# Antibody substitutions against an AbrB/MazE/SpoVT family protein

Our target is an AbrB/MazE/SpoVT family DNA-binding domain-containing protein from the TACK group.

Target sequence: MREIPVRKVEKTIRIPKDINEKIKALGLKKEIKYMRKELIDCPLYKREVSPIYCLVCPYFLRRIKGVIHCKYDG

Starting antibody Fv, numbered sequentially along each chain: VH: QVQLKESGPGLVAPSQSLSITCTVSGFSLTDYEVHWVRQPPGKGLEWLGVIDYDGETDYNSALMSRLSINRDNSKSQVFLKLNSLQTDDTAIYYCARLDASGLSGFDYWGQGTLVTVSA VL: DIQMTQSPASLSASVGETVTITCRASENVQKYLAWYQHKQGKSPQLLVYNANNLAEGVPSRFSGSGSGTQFSLKINSLQPEDFGSYYCQHTFAYPMTFGGGTKLEIK

The predicted pose of the binder on its target:
């Protein structure tokens, strides 16, 4: 298990349409708008992404106190 | 067939407000983002703002106190309003669609409408 | 805001030449970069999206490359219709700022 810190940013991070559609299908749209001002270093994508990606990721376990718990082991 | 068309006032006096309508066809405003871009005479392209497919807006930092974007999904229209006009707001104003991938450039643009701010 | 620095500001070239225009972002924008052609009296036209993907209908003599903060647009074997202005734009985050532009003129 990895602990991935969430960073706050001043810019609005754009979410890919396919991710946004999955979020909307889960009914999570308005409660997560603040995550568009956040970034994480994702070990799966090997780049910075919004933690919104984690909400539709099979390796996501939980988020506690600004830390993502991720089970990706690569 | 995807189309966007801007309709604006042409000539406007300083200190007044500019209103431009972008009428779209061939796609739904609930499925795509519409962006506004302007080009002052002799200058480059300047991004003004966006209304996304959820109706959320974001604006150019330098203009955000004077700028608002709204839409009417049933009429397939997006509205740009810019308050407290100055002569340097003279520009060609465009609306543009963000492409189907959602993360690439503006694949369709309107023809543009010239707005002149002059006394 | 992420600033886009485009160079050169103007460029003269002959038909048949190959030219390269560069764009630098003040922050890492990954591959979220687009290139546009803008001819006077017309609307801007998308050439490249996602740094290196050619837009529909764009001739293969155009190519984009780069990632992170450094990007290039290459035009092989210039044609008369290629003269005009070129702009880069990042699409990573709002505001989606444009570069200052490059005017490509006939030598």
């Amino acid at each position: 298990m990895r602990e991935i810190p969430v960073r706050k940013v001043e810019k609005t991070i754009r979410i890919p349409k396919d991710i946004n559609e999955k979020i909307k299908a889960l009914g999570l749209k308005k409660e997560i708008k603040y995550m568009r001002k956040e970034l994480i270093d994702c070990p799966l994508y090997k780049r910075e992404v919004s933690p919104i990606y984690c909400l539709v990721c099979p390796y996501f376990l939980r988020r506690i106190k600004g830390v993502i718990h991720c089970k990706y082991d690569g | 067939q995807v189309q966007l068309k801007e309709s604006g006032p042409g000539l406007v006096a300083p200190s007044q407000s500019l209103s431009i309508t972008c009428t779209v066809s061939g796609f739904s405003l609930t499925d795509y983002e519409v962006h506004w871009v302007r080009q002052p005479p002799g200058k480059g392209l300047e991004w003004l703002g966006v209304i996304d497919y959820d109706g959320e807006t974001d604006y150019n930092s330098a203009l955000m106190s004077r700028l608002s974007i709204n839409r009417d999904n049933s009429k397939s229209q997006v509205f740009l309003k810019l308050n407290s006009l100055q002569t340097d707001d003279t520009a060609i104003y465009y609306c543009a669609r963000l492409d189907a991938s959602g993360l690439s450039g503006f694949d369709y643009w309107g023809q543009g409408t010239l707005v002149t701010v002059s006394a | 805001d992420i600033q886009m620095t485009q160079s050169p500001a103007s460029l003269s070239a002959s038909v048949g030449e190959t030219v390269t225009i560069t764009c630098r972002a003040s922050e890492n924008v990954q591959k979220y970069l687009a290139w546009y052609q803008h001819k006077q009296g017309k609307s801007p036209q998308l050439l490249v999206y996602n740094a290196n993907n050619l837009a529909e209908g764009v001739p293969s003599r155009f190519s984009g490359s780069g990632s992170g903060t450094q990007f290039s647009l290459k035009i092989n074997s210039l044609q008369p219709e290629d003269f005009g202005s070129y702009y880069c734009q990042h699409t990573f985050a709002y505001p989606m700022t444009f570069g200052g532009g490059t005017k490509l003129e006939i030598k």

Every structure and binding outcome here is a computed prediction, and none is measured.

## 1. Light Y32W/F92Q

We begin with light Y32W/F92Q. In CDR-L1, Y32 hydrogen-bonds to target R47, while F92 in CDR-L3 rests against target I13.

Predicted affinity turns out far lower, so we keep the parent. The mutant cannot be placed reliably on the target. Losing the tyrosine hydroxyl or the greasy phenyl ring could be responsible, but we cannot separate the two.

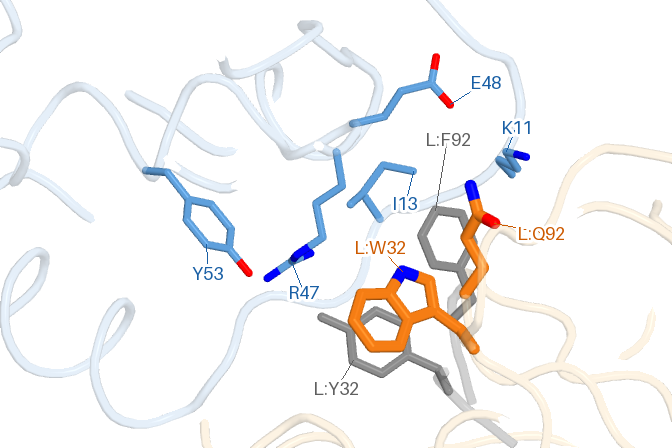
Light Y32W/F92Q near target I13 and R47, with old side chains gray, new ones orange and target residues blue. Throughout, dashed lines are the polar contacts of just the one model drawn; the text counts only contacts that most of the models share.

## 2. Light A93G/Y94R

Next comes light A93G/Y94R, in CDR-L3. A93 touches target K11 and I13. Y94 lies against target T12 and R14, with a backbone-to-backbone hydrogen bond to T12.

Once these are introduced, the antibody is modelled as a much weaker binder, and we drop them. No dependable binding arrangement emerges. Glycine may loosen the loop, and arginine may be repelled by target R14.

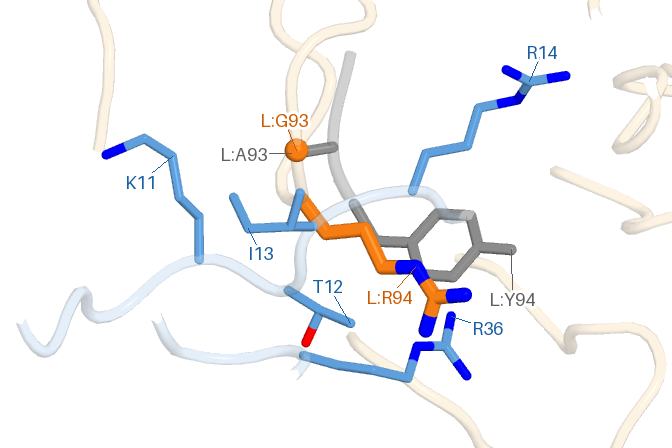
Light A93G/Y94R beside target K11, T12, I13 and R14.

## 3. Heavy L98K

Heavy L98K changes a CDR-H3 leucine that only grazes target R14.

This substitution is expected to lower affinity sharply, and the parent stays. The mutant's placement is uncertain, but repulsion between the lysine and target R14 is a plausible cause.

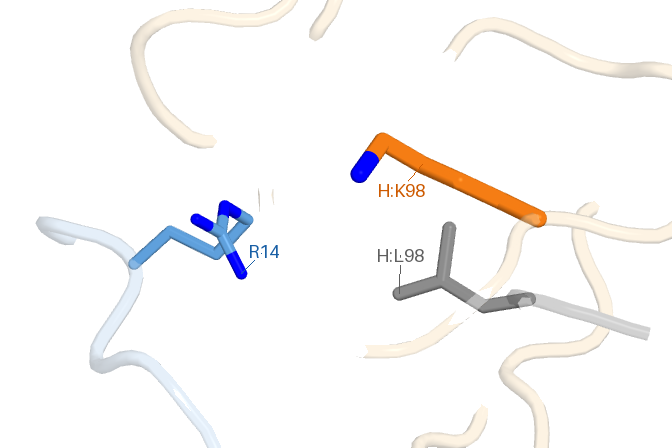
Heavy L98K beside target R14.

## 4. Heavy D52P

Moving to CDR-H2, heavy D52P replaces an aspartate that forms a salt bridge with target R36.

For this mutant, the interface is predicted to bind far worse, so we set it aside. We get no trustworthy complex. Proline removes the charge and also constrains the backbone, perhaps distorting the loop.

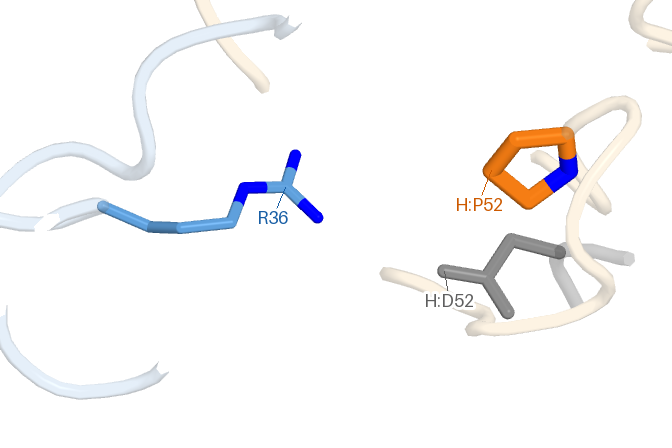
Heavy D52P beside target R36.

## 5. Heavy L103Q/light Y94F

Now consider heavy L103Q/light Y94F. Heavy L103, in CDR-H3, leans on target R14 and P16, and light Y94 meets target T12 and R14.

The prediction is that this mutant binds much like the parent, which we retain. Heavy Q103 finds no lasting contact. Light F94 loses target R14 but keeps both its backbone bond and its contact with target T12. Apparently neither the leucine nor the tyrosine hydroxyl is essential.

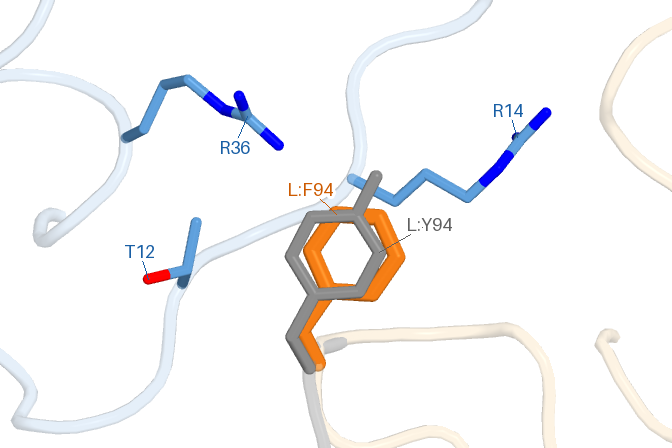
Light Y94F, one of the two substitutions, near target T12, R14 and R36.

## 6. Light A93V

Light A93V enlarges the alanine that sits against target K11 and I13.

Its affinity is estimated to be far below the parent's, and it goes no further. Without a reliable complex we can only infer that a branched side chain crowds this spot beside the target loop.

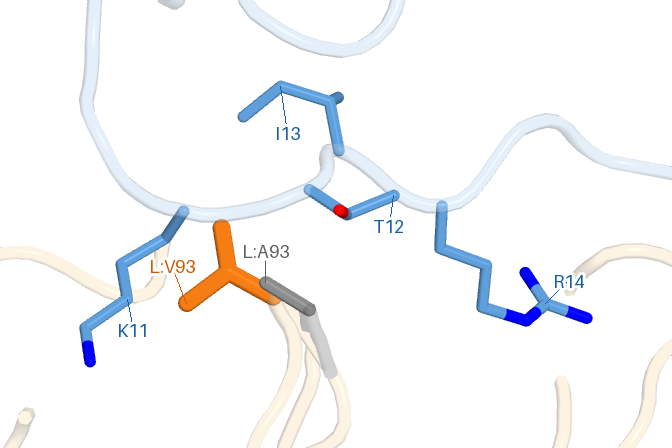
Light A93V beside target K11, T12, I13 and R14.

## 7. Light Y94K

Light Y94K puts a lysine where the tyrosine meets target T12 and R14.

Computed affinity comes out much lower, so the parent stands. The mutant has no convincing position on the target. Recall that phenylalanine was tolerated here, while the mutant containing arginine fared badly. Positive charge near target R14 is the likely problem.

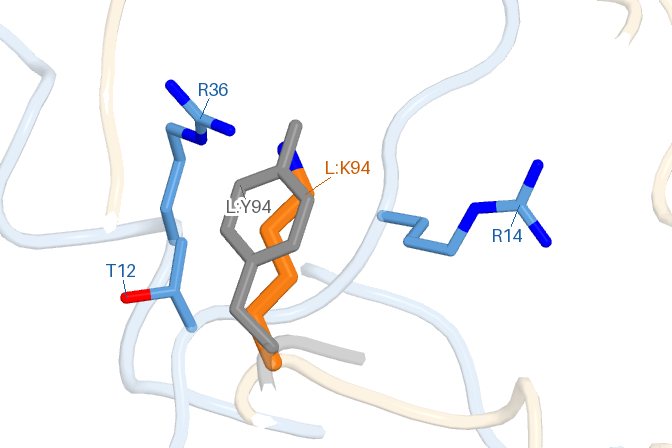
Light Y94K near target T12, R14 and R36.

## 8. Heavy Y53V/E56R

Heavy Y53V/E56R alters two CDR-H2 residues. Y53 touches and hydrogen-bonds to target N20, and E56 forms a salt bridge with target K33.

With both in place, we have a far weaker predicted binder, which we discard. Its binding geometry is unresolved. Reversing a charge opposite a lysine looks unfavorable, though the valine may contribute too.

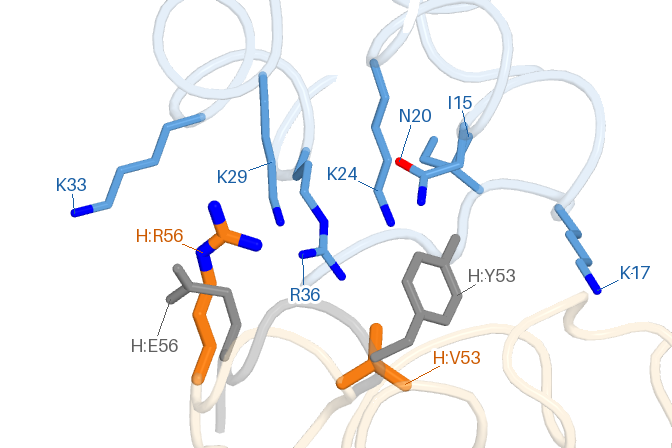
Heavy Y53V/E56R near target K17, N20, K24, K29 and K33.

## 9. Heavy Y53S

Heavy Y53S, on its own, removes the ring that meets target N20.

It is expected to leave affinity roughly intact, and we stay with the parent. The serine makes no persistent contact. Three other links also vanish: heavy D31 to target K17, heavy D54 to target K24, and light Y32 to target R47. The contacts do not explain why this costs so little.

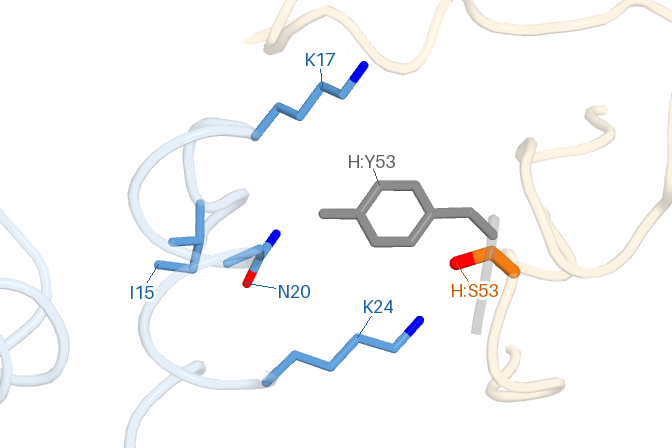
Heavy Y53S near target I15, K17, N20 and K24.

## 10. Heavy D58A/light F92L

In heavy D58A/light F92L, we replace a CDR-H2 aspartate that hydrogen-bonds to target T12, and the phenylalanine against target I13.

This interface is modelled to bind worse, so neither substitution is kept. The complex is too uncertain to read. Either the missing hydrogen bond or the smaller hydrophobic side chain could account for the decline.

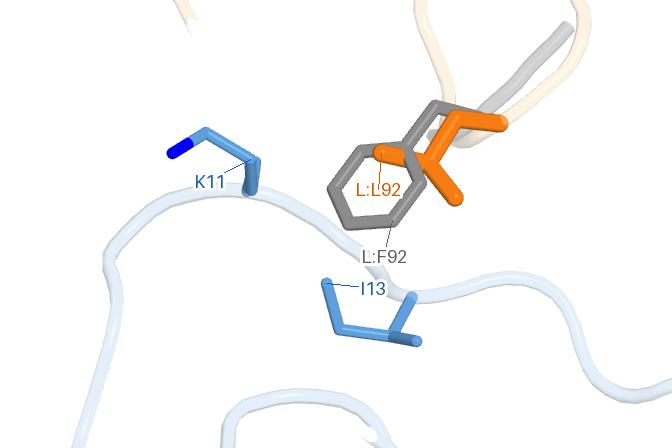
Light F92L near target K11 and I13, with the mutant laid onto the parent's pose.

## 11. Heavy Y53H

Heavy Y53H offers a smaller, more polar ring in place of the tyrosine at target N20.

This mutant is predicted to bind more loosely, and the parent remains. It has no well-defined placement. Since serine was tolerated, losing the tyrosine cannot be the whole story, and the cause stays unclear.

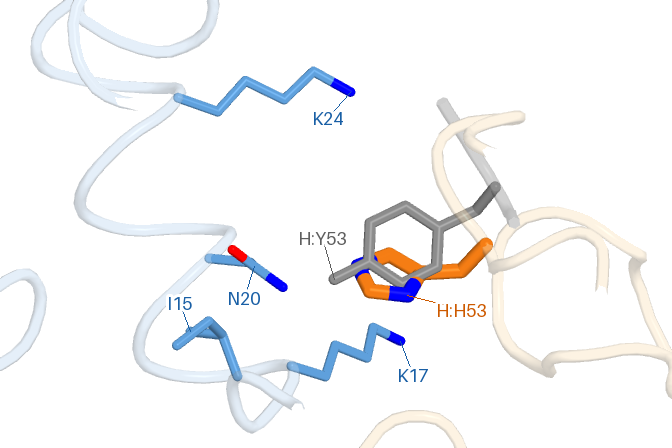
Heavy Y53H near target I15, K17, N20 and K24.

## 12. Light K31N

Light K31N neutralizes a CDR-L1 lysine that has no regular contact with the target.

Estimated affinity is far higher, and this mutant becomes the parent. The asparagine makes no regular contact either. Elsewhere, heavy A100 gains a backbone-to-backbone hydrogen bond with target K17, and light Y94 hydrogen-bonds to target R14. Against that, heavy Y53 no longer rests on target N20, heavy D58 loses its bond to target T12, and heavy D54 approaches the like-charged target E21.

Why such a gain? Perhaps removing a positive charge eases long-range repulsion from a target rich in lysine and arginine.

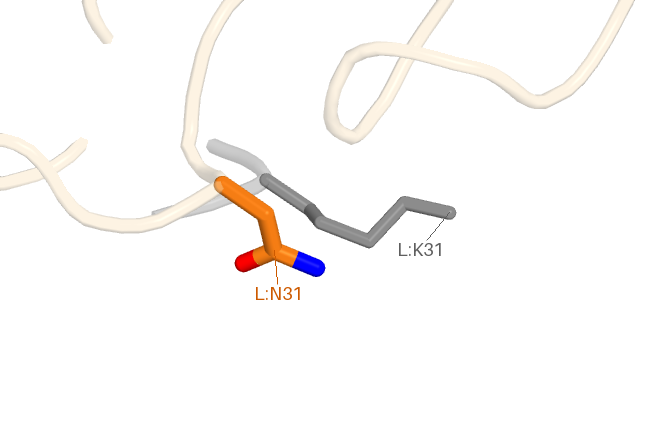
Light K31N, with no target residue close enough to be drawn.

## 13. Light Y94V

Light Y94V replaces the tyrosine that touches target T12 and R14 and now hydrogen-bonds to both.

Predicted affinity turns out about the same, so the parent is unchanged. Valine keeps the backbone bond and contact with target T12 but loses R14. Heavy D58 gains a salt bridge with target R36, while heavy D54, light T91 and light F92 each lose an interaction. As with phenylalanine, an uncharged side chain that preserves the backbone bond seems sufficient.

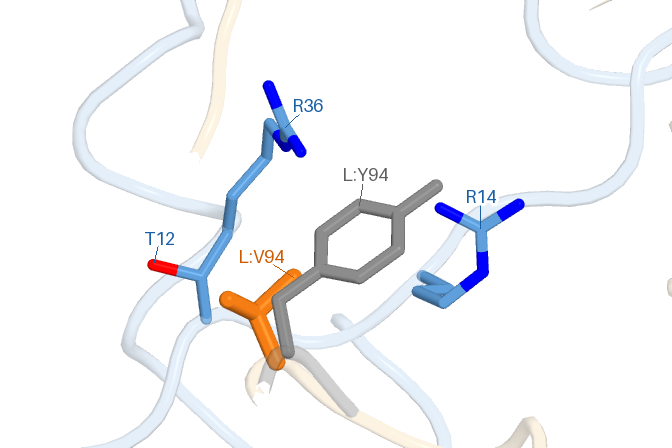
Light Y94V near target T12, R14 and R36.

## 14. Heavy E33N

Heavy E33N, in CDR-H1, replaces a glutamate that forms a salt bridge with target R14.

With it, the antibody becomes a much weaker binder in the prediction, and we leave it behind. The asparagine holds no stable contact. Heavy D52 gains a salt bridge with target R36 and hydrogen bonds reshuffle around target K17, but heavy Y53 and D54 lose theirs to target N20. The charge pair with target R14 appears to be an anchor.

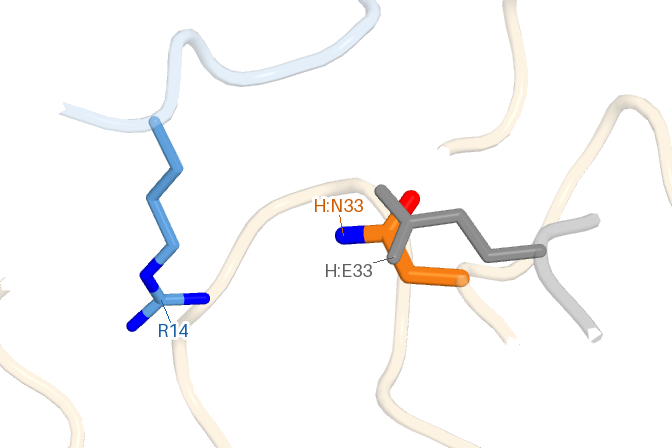
Heavy E33N beside target R14.

## 15. Heavy E56D/L98D

Heavy E56D/L98D introduces two aspartates. In the current parent, E56 only brushes target K33, and L98 lies against target R14.

The pair is expected to raise affinity, and we carry both forward. Heavy D56 forms a salt bridge with target K33, heavy D98 forms one with target R14, and heavy L103 gains contact with target I15. Better charge matching is the likely reason, consistent with lysine faring badly at heavy 98, but we cannot credit either substitution alone.

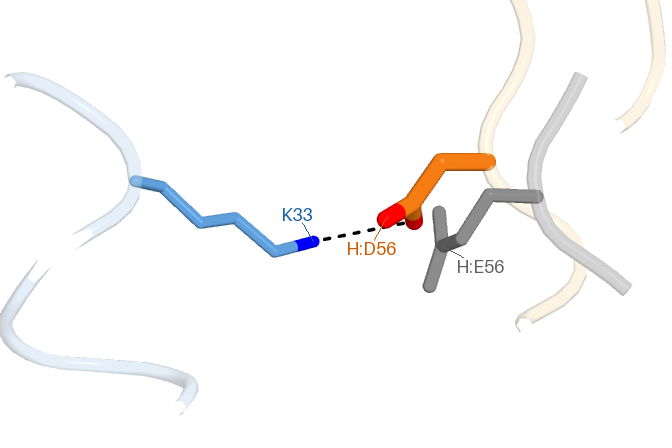
Heavy E56D, one of the two substitutions, beside target K33.

## 16. Light F92L

Here is light F92L by itself. The phenylalanine now lies against both target I13 and L39.

The interface is computed to bind far worse, so we keep phenylalanine. Leucine shows a backbone-to-backbone bond with target R14 but loses both hydrophobic contacts. Hydrogen bonds from heavy A100, light Q30 and light Y94 also disappear. The broad ring probably spans a patch that leucine cannot, which fits both earlier mutants at this position.

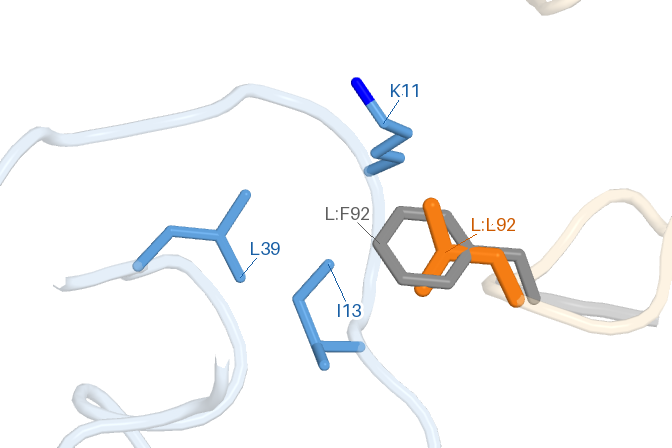
Light F92L near target K11, I13 and L39.

## 17. Light Q30N

Light Q30N shortens a CDR-L1 glutamine that rests on target R47 and hydrogen-bonds to it and to the backbone of target E48.

This mutant is predicted to bind more tightly, and we adopt it. Asparagine gives up the hydrogen bond to target R47 but keeps the other two interactions. Light N28 gains a hydrogen bond to target E48, while heavy L103 loses target I15. The shorter amide may let the loop settle better against this target strand.

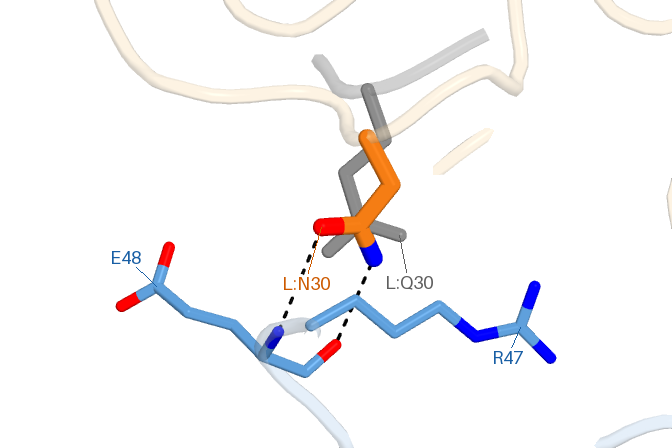
Light Q30N beside target R47 and E48.

## What this target wants

Our best design combines heavy E56D/L98D with light Q30N/K31N. Its modelled complex is confident, and its predicted binding is far better than at the start.

Final sequence: VH: QVQLKESGPGLVAPSQSLSITCTVSGFSLTDYEVHWVRQPPGKGLEWLGVIDYDGDTDYNSALMSRLSINRDNSKSQVFLKLNSLQTDDTAIYYCARDDASGLSGFDYWGQGTLVTVSA VL: DIQMTQSPASLSASVGETVTITCRASENVNNYLAWYQHKQGKSPQLLVYNANNLAEGVPSRFSGSGSGTQFSLKINSLQPEDFGSYYCQHTFAYPMTFGGGTKLEIK

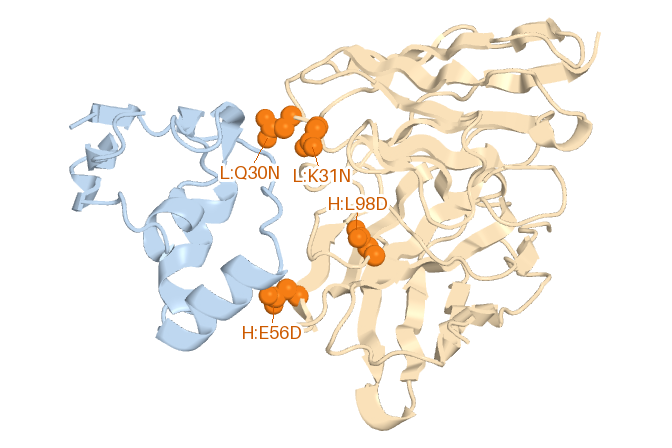
The whole final complex, with the target pale blue, the binder pale orange and side chains that differ from the start as orange spheres.

The predictions favor a binder organized around the target loop from K11 to P16. Target R14 is central, paired with acids at heavy 33 and 98. Beside it, CDR-L3 does best with phenylalanine at light 92 for target I13 and L39, and a small alanine at light 93. Light 94 accepts tyrosine, phenylalanine or valine, each keeping the backbone bond to target T12.

Around that center, the models favor acids facing lysines. In the final complex, heavy D31 meets target K17, heavy D54 meets target K24 and K29, and heavy D56 now pairs with target K29. At target R47 and E48, they favor neutral polar residues in CDR-L1, including asparagine at light 30, with the lysine at light 31 also replaced by asparagine.

Finally, the predictions argue against proline at heavy 52, histidine at heavy 53, valine at light 93, and losing heavy E33 or light F92. Above all, they disfavor added positive charge, especially near target R14.